The starting design was an antibody Fv directed at the IIabc component of a Brachyspira PTS system, of which the sequence here may be one domain.

Target sequence: MELNYKKIAEDILSKVGKDNIESLSFCATRLRFIVKNREQIKDAEVEKIEGVTGVFYNSGQYQVVLGKNVKDVYDEIAKLGVTTL

Starting design: VH: EVQLVESGGGVVQPGGSLRLSCAASGFTFDDFIMSWIRQAPGKGLEWVSGIFYSGKNTYYRDSVKGRFTISRDNSRKTLYLQMNSLRAEDTAVYYCARERSTTTPEGDEAYWGQGTTVTVSS VL: DIVMTQTPLSLPVTPGEPASISCRSNQDDEEGYLEEMLEWYLQKPGQSPRLLIYKASNRASGVPDRFSGSGAGTDFTLRISRVEAEDVGVYYCMQMEELPATFGQGTKVDIK

The predicted pose of the binder on its target:
Amino acid sequence: MELNYKKIAEDILSKVGKDNIESLSFCATRLRFIVKNREQIKDAEVEKIEGVTGVFYNSGQYQVVLGKNVKDVYDEIAKLGVTTL
Amino acid sequence: EVQLVESGGGVVQPGGSLRLSCAASGFTFDDFIMSWIRQAPGKGLEWVSGIFYSGKNTYYRDSVKGRFTISRDNSRKTLYLQMNSLRAEDTAVYYCARERSTTTPEGDEAYWGQGTTVTVSS
Amino acid sequence: DIVMTQTPLSLPVTPGEPASISCRSNQDDEEGYLEEMLEWYLQKPGQSPRLLIYKASNRASGVPDRFSGSGAGTDFTLRISRVEAEDVGVYYCMQMEELPATFGQGTKVDIK
């Protein structure tokens, strides 16, 4: 119970912008967002979120590294009404 | 024009310490992952350490963990590498690098400084 | 850590002929994520390294079209369609999909 996945999910959505997200998928370690406006996202603010260990923008995706916690955070984000793939 | 200028290299005995600096200009420093890469004489490139935008998240190659500390001062646009407990195998040219990662054509490029030389010898 | 293995380590070439360099990872990448962060660098004699290829196949700004990258999964290739004298140097692949980032050992391309 070291990490609050709901809080992390809410913080990520706050910094990425819920209305800025077209879709979300994930891989073994990263959340992968398709976003409408990449430039509105402040990378350092997302990077500071507890549980986040890196941030990349690549292949048209905004990627948030969560490592082993990715599935749990993904599930919480999906509950908040983000379109998932 | 992107510029990365390393400094702080020198000659030091085994067990000694050095602090490398990299002054950055010509780009929004906070928007980039920064790293140190080294090259021992006659050898290949070796990624040493990297640091994300805010300075919170850092990564190291195993051989330097616990001895080297990467940091950044975003207000001064400066990257640092504190090197402690230096060993002969740390002898190399150390490059400051701006990693490729942004939404602009400027960010599709990785930039490297000219390097600063660290020599660890008794 | 992901280990990147380059072959060959030394590649003597005749100007005008093609050259190929292989880079292979020790980890399976069936989802294709390694290629998203797979780069090729050239270090010419006496110079700092310069990015040639990013995302396995995209040429960086100012890189001639005789350079091309390809590959997926664990196997990546840099190809020079017609080697020129200015292409001499050491070529490195690098991955940054998993941190710490890792370079291949380098391939020294020389004119014979």

Binder residues carry the prefix H: (heavy chain) or L: (light chain) and are numbered sequentially along each chain; unprefixed residues belong to the target. All structures and outcomes were computed, and none was confirmed by experiment.

CDR-H2 sat where the target helix bearing Glu47 met the strand running from Thr53 to Asn58. H:Phe52 and H:Tyr53 lay against this surface, while the loop surrounded Glu47 with hydrogen bonds. H:Ile33 and L:Met37 touched Phe56, and acidic light-chain residues paired with Arg30 and Arg32.

In trial 1, L:Tyr33Leu was expected to leave binding about unchanged, so the start remained the running best. The ring had rested on Cys27 and Arg32, whereas leucine only grazed Ser59. The aromatic contacts therefore seemed dispensable, or were offset by shifts elsewhere.

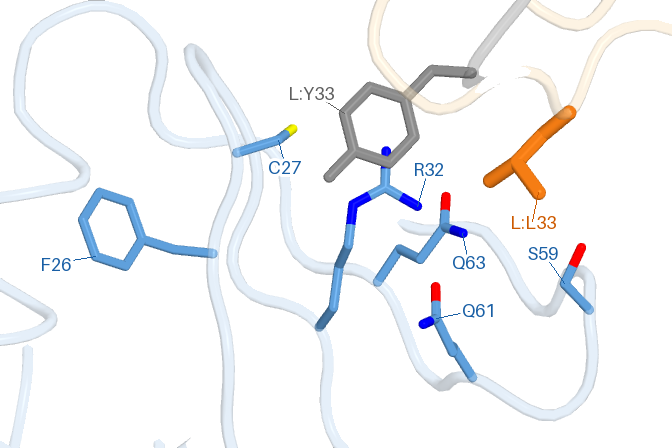
L:Tyr33Leu near Cys27, Arg32 and Ser59, with the old side chain gray, the new one orange and target residues blue. Only one of the repeated predictions is pictured each time, with dashes for its possible hydrogen bonds; the discussion ignores those that don't recur across predictions.

Trial 2, H:Tyr53Arg + H:Lys56Arg + L:Tyr33Glu, was predicted to destabilize the complex greatly. H:Tyr53 had covered Asp43, Ala44 and Val55, and H:Lys56 had hydrogen-bonded to the backbone of Lys48 and Ile49. The variant could not be placed reliably, and no single replacement could be blamed.

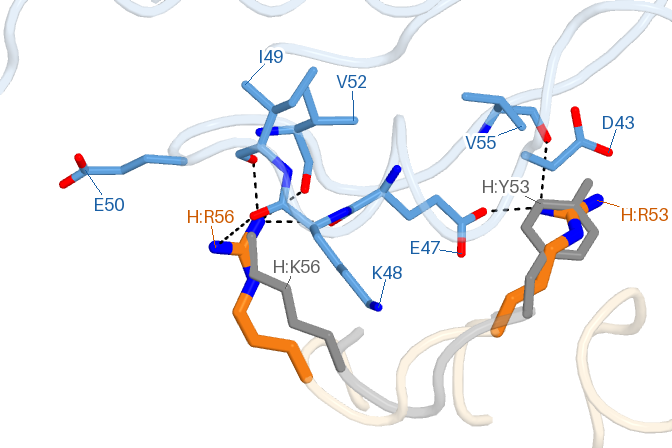
H:Tyr53Arg and H:Lys56Arg beside Asp43, Glu47, Lys48 and Val55.

Trial 3 combined H:Asp31Asn + H:Phe52Thr + H:Tyr53Phe and was expected to hurt badly. H:Asp31 had made no lasting contact, but H:Phe52 had spanned Glu47, Gly54, Val55 and Phe56. A small threonine probably could not cover that patch, although no dependable binding arrangement emerged to show this.

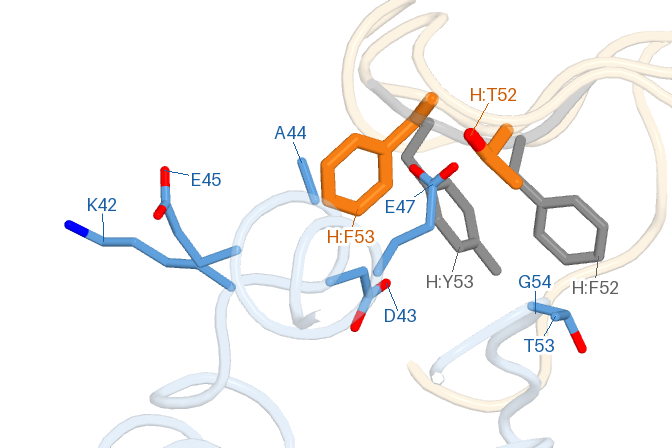
H:Phe52Thr and H:Tyr53Phe, overlaid on the earlier pose, near Asp43, Glu47 and Gly54.

In trial 4, H:Thr102Ser was predicted to stabilize the complex, and the variant became the running best. Threonine had only brushed Tyr57; serine hydrogen-bonded to Asp43 and settled against Phe56 and Tyr57. Dropping the methyl group while keeping the hydroxyl may have let CDR-H3 fit more closely. Meanwhile, Arg32 exchanged its salt bridge with L:Glu97 for one with L:Glu31.

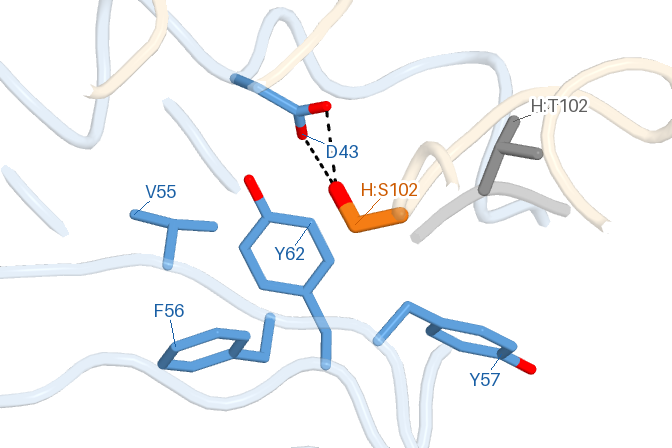
H:Thr102Ser with Asp43, Phe56 and Tyr57.

Trial 5, L:Glu31Asp + L:Tyr33Leu + L:Glu36Asp, was expected to help, and all three replacements were carried forward. L:Glu31 had touched Cys27 and paired with Arg32. The shorter aspartate gave up that salt bridge but hydrogen-bonded to the backbone of Ala28 and Thr29 and to the Thr29 side chain. L:Asp36 added a hydrogen bond to the Ser59 side chain, while L:Leu33 lost contact with Arg32. A carboxylate suits a loop offering backbone amides and a hydroxyl, making L:Asp31 a plausible contributor, though its effect was not isolated.

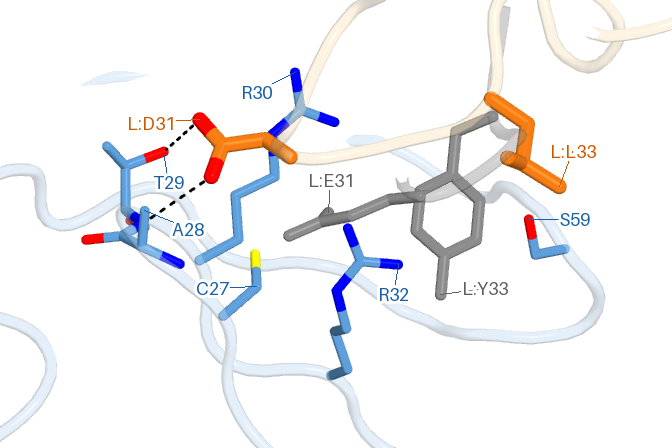
L:Glu31Asp and L:Tyr33Leu near Ala28, Thr29, Arg32 and Ser59, with the old binder overlaid on the new pose.

With H:Tyr53Phe, trial 6 was expected to give a weaker binder. The ring still lay on Asp43, Ala44 and Val55, but the hydrogen bond to the Val55 backbone and the packing against Glu47 were gone. Since only a hydroxyl was removed, that group probably helped to fasten the ring to the strand.

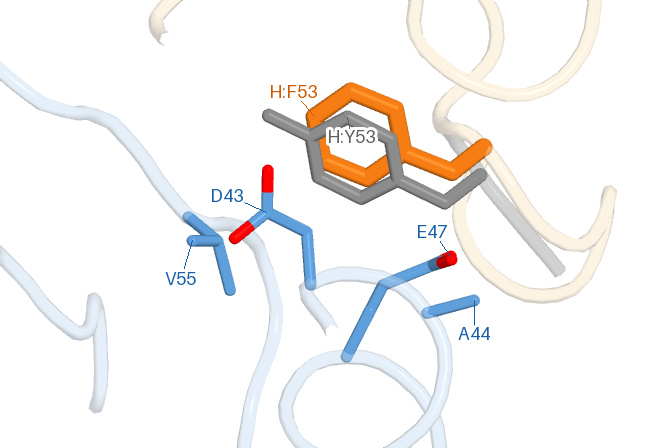
H:Tyr53Phe among Asp43, Ala44, Glu47 and Val55.

Trial 7, H:Phe52Tyr + H:Tyr53Phe + L:Asp31Ser, was predicted to destabilize the complex severely. Besides removing the same hydroxyl, it added a polar group to the ring lying across Gly54 to Phe56 and took away the carboxylate holding Ala28 and Thr29. Any of these could have mattered, as the modelled position was too uncertain to interpret.

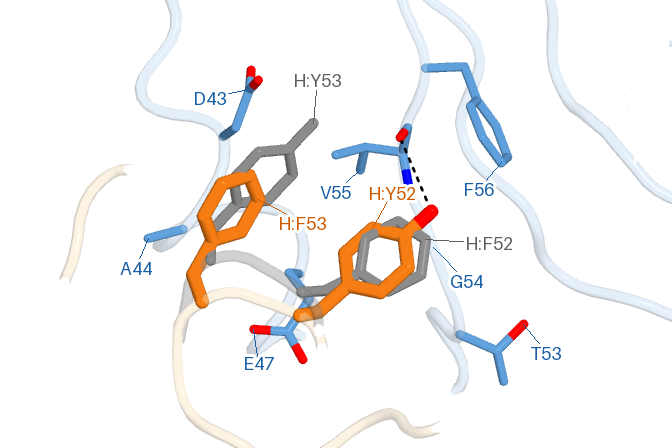
H:Phe52Tyr and H:Tyr53Phe beside Glu47, Gly54, Val55 and Phe56.

In trial 8, H:Ser102Thr + H:Thr104Ser + L:Asp31Glu was expected to hurt considerably. In the running best, H:Ser102 now made backbone hydrogen bonds to Arg38 and Asp43; threonine instead leaned on Phe56 and Tyr57. L:Glu31 kept the bond to Ala28 but lost those to Thr29 and Arg32, while H:Ser104 gave up only a faint contact with Arg38. The two reversions were the likelier causes, suggesting that both sites preferred the smaller residue.

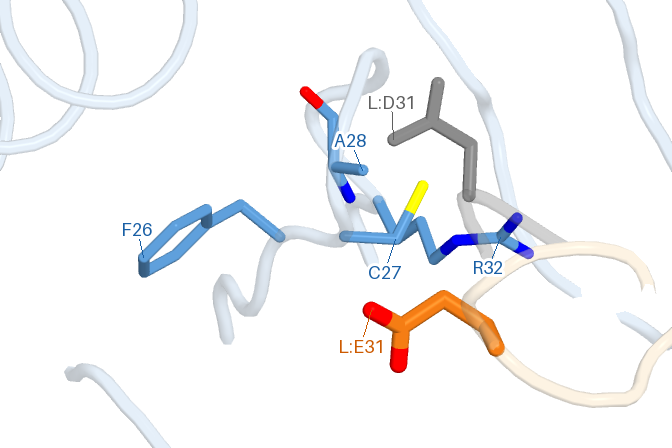
L:Asp31Glu near Cys27, Ala28 and Arg32, with the old binder overlaid on the new pose.

Trial 9 made the single replacement H:Phe52Ser and was expected to yield a much weaker binder. Without the ring bridging helix and strand, no trustworthy pose remained. This supported the inference that the site needed a broad nonpolar surface, which serine cannot supply.

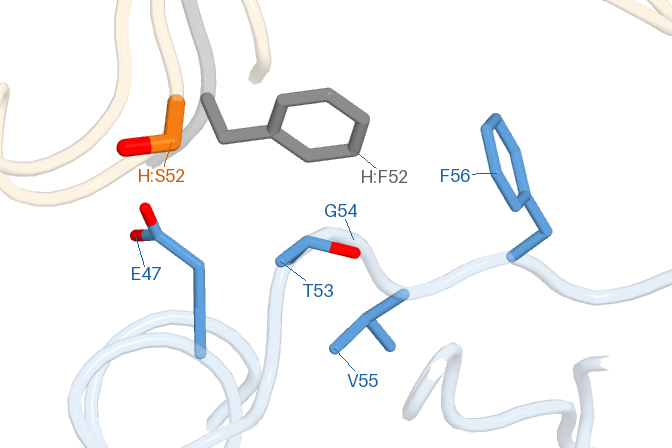
H:Phe52Ser, overlaid on the earlier pose, with Glu47, Gly54, Val55 and Phe56.

For trial 10, H:Asp30Glu + H:Tyr53Ser + H:Ser54Asp + H:Thr104Ser was predicted to destabilize the complex sharply. H:Ser54 had hydrogen-bonded to Glu47, so an aspartate there would bring like charges together, while serine would vacate much of the space filled by H:Tyr53. The other two positions had made little or no contact. Both explanations stayed tentative, because the variant found no convincing placement.

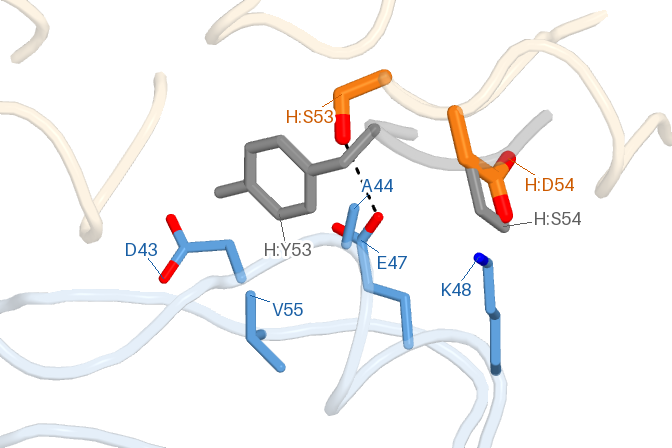
H:Tyr53Ser and H:Ser54Asp near Ala44, Glu47, Lys48 and Val55.

Trial 11, H:Tyr53Lys, was expected to hurt greatly. Lysine might seem a match for nearby Asp43 and Glu47, yet the binder's position became uncertain. Apparently a flexible positive chain could not stand in for a flat ring with a hydroxyl reaching the Val55 backbone.

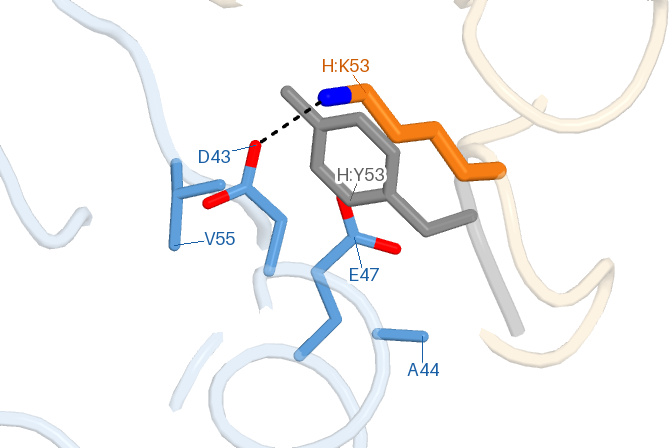
H:Tyr53Lys with Asp43, Ala44, Glu47 and Val55.

In trial 12, H:Asn57Leu + H:Thr103Pro + H:Glu109Lys + L:Glu97Val was expected to give a stronger binder, which became the running best. H:Leu57 lost asparagine's side-chain hydrogen bonds but kept its backbone bond to Glu47 and packed against Glu47, Val52 and Thr53. H:Pro103 traded hydrogen bonds with Asp43 for contact with Tyr57. L:Val97 lost the salt bridge to Arg30 but retained the backbone bond, and H:Lys109 made no steady contact. H:Tyr53 and H:Lys56 also gained backbone bonds to Glu47. Nonpolar packing and a better-seated CDR-H2 may have outweighed the polar losses, but the credit belonged to the set.

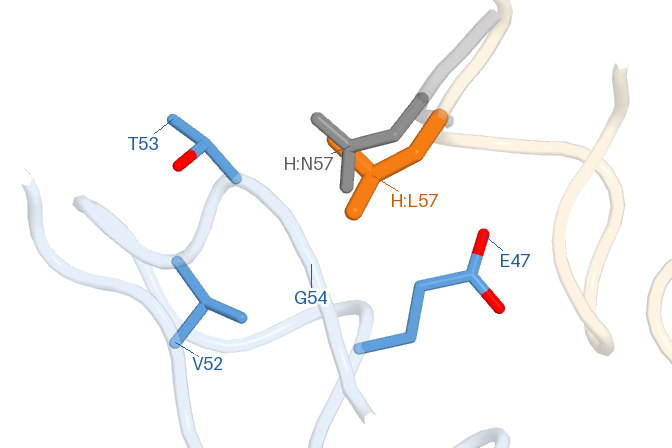
H:Asn57Leu beside Glu47, Val52 and Thr53.

Trial 13, H:Lys56Tyr + H:Pro103Leu + L:Leu33Tyr + L:Lys55Gln, was predicted to destabilize the complex. H:Tyr56 preserved the packing on Glu47 and Lys48 but lost lysine's hydrogen bond to the Lys48 backbone, and L:Asp31 let go of the Thr29 backbone. However, H:Leu103 gained a backbone bond to Arg38, L:Gln55 bonded to Ser59, and L:Tyr33 touched Cys27 in place of Arg30. These mixed changes did not clearly explain the result.

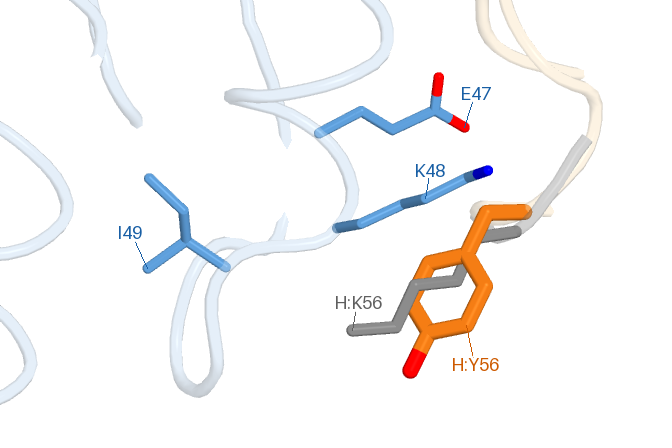
H:Lys56Tyr with Glu47, Lys48 and Ile49.

H:Gly55Phe, in trial 14, was expected to produce a far weaker binder. Glycine had only skimmed Glu47, so lost contacts hardly explained why no reliable pose survived. Glycine allows backbone angles that other residues disfavor, and a bulky ring may have distorted or crowded the loop.

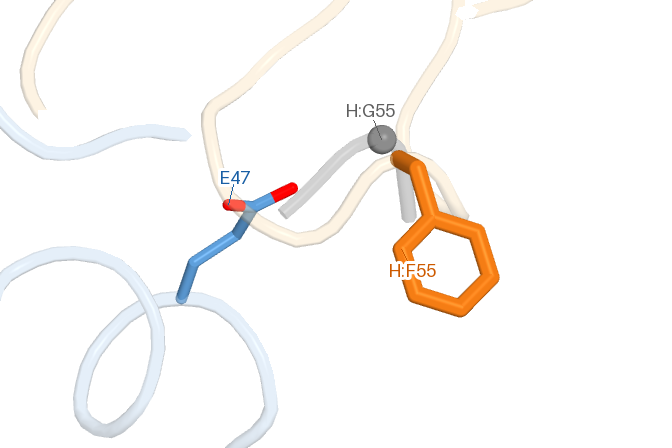
H:Gly55Phe, overlaid on the earlier pose, next to Glu47.

Trial 15, L:Asp31Phe, was expected to hurt severely. Aspartate had hydrogen-bonded to Ala28 and Thr29 and by now also formed a salt bridge with Arg30. A phenyl ring can do neither and needs more room, which probably explained why the variant lacked a credible fit.

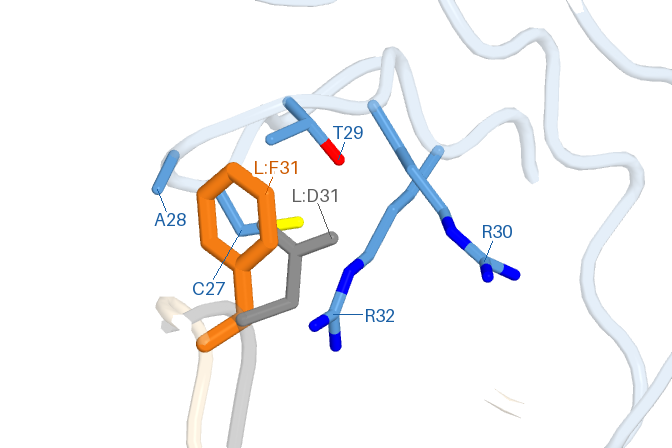
L:Asp31Phe, overlaid on the earlier pose, near Ala28, Thr29 and Arg30.

The best design overall came from trial 12 and was expected to be a much stronger binder than the start. It carried H:Asn57Leu + H:Thr102Ser + H:Thr103Pro + H:Glu109Lys + L:Glu31Asp + L:Tyr33Leu + L:Glu36Asp + L:Glu97Val, and its interface was predicted with confidence.

Final design: VH: EVQLVESGGGVVQPGGSLRLSCAASGFTFDDFIMSWIRQAPGKGLEWVSGIFYSGKLTYYRDSVKGRFTISRDNSRKTLYLQMNSLRAEDTAVYYCARERSSPTPEGDKAYWGQGTTVTVSS VL: DIVMTQTPLSLPVTPGEPASISCRSNQDDEDGLLEDMLEWYLQKPGQSPRLLIYKASNRASGVPDRFSGSGAGTDFTLRISRVEAEDVGVYYCMQMVELPATFGQGTKVDIK

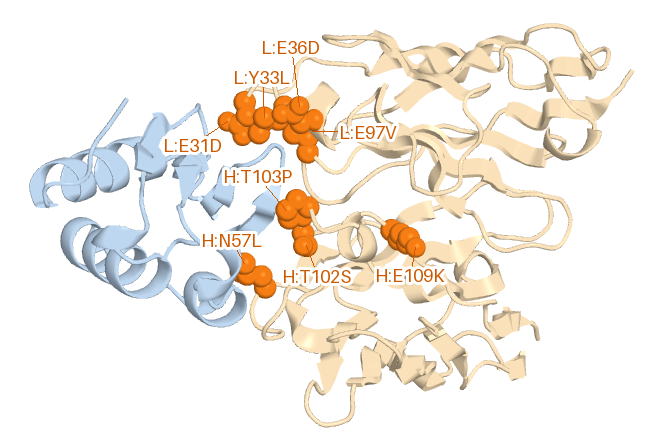
The whole final complex, with the target pale blue, the binder pale orange and side chains that differ from the start as orange spheres.

Taken together, the predictions favored a CDR-H2 wrapped around Glu47 and the neighboring strand: H:Phe52 for nonpolar coverage, H:Tyr53 for both ring and hydroxyl, and H:Gly55 probably for loop shape. Support for the hydrogen-bond donors H:Ser54 and H:Lys56 came only from combined replacements. On the light chain, the predictions favored the short carboxylate of L:Asp31 against Ala28, Thr29 and Arg30, whereas leucine could replace L:Tyr33. The small H:Ser102 was preferred to threonine, and the nonpolar H:Leu57, H:Pro103 and L:Val97 were favored as part of a group. The changes to avoid were shrinking H:Phe52, stripping the hydroxyl or ring from H:Tyr53, adding bulk at H:Gly55 or L:Asp31 and, less certainly, placing a negative charge beside Glu47.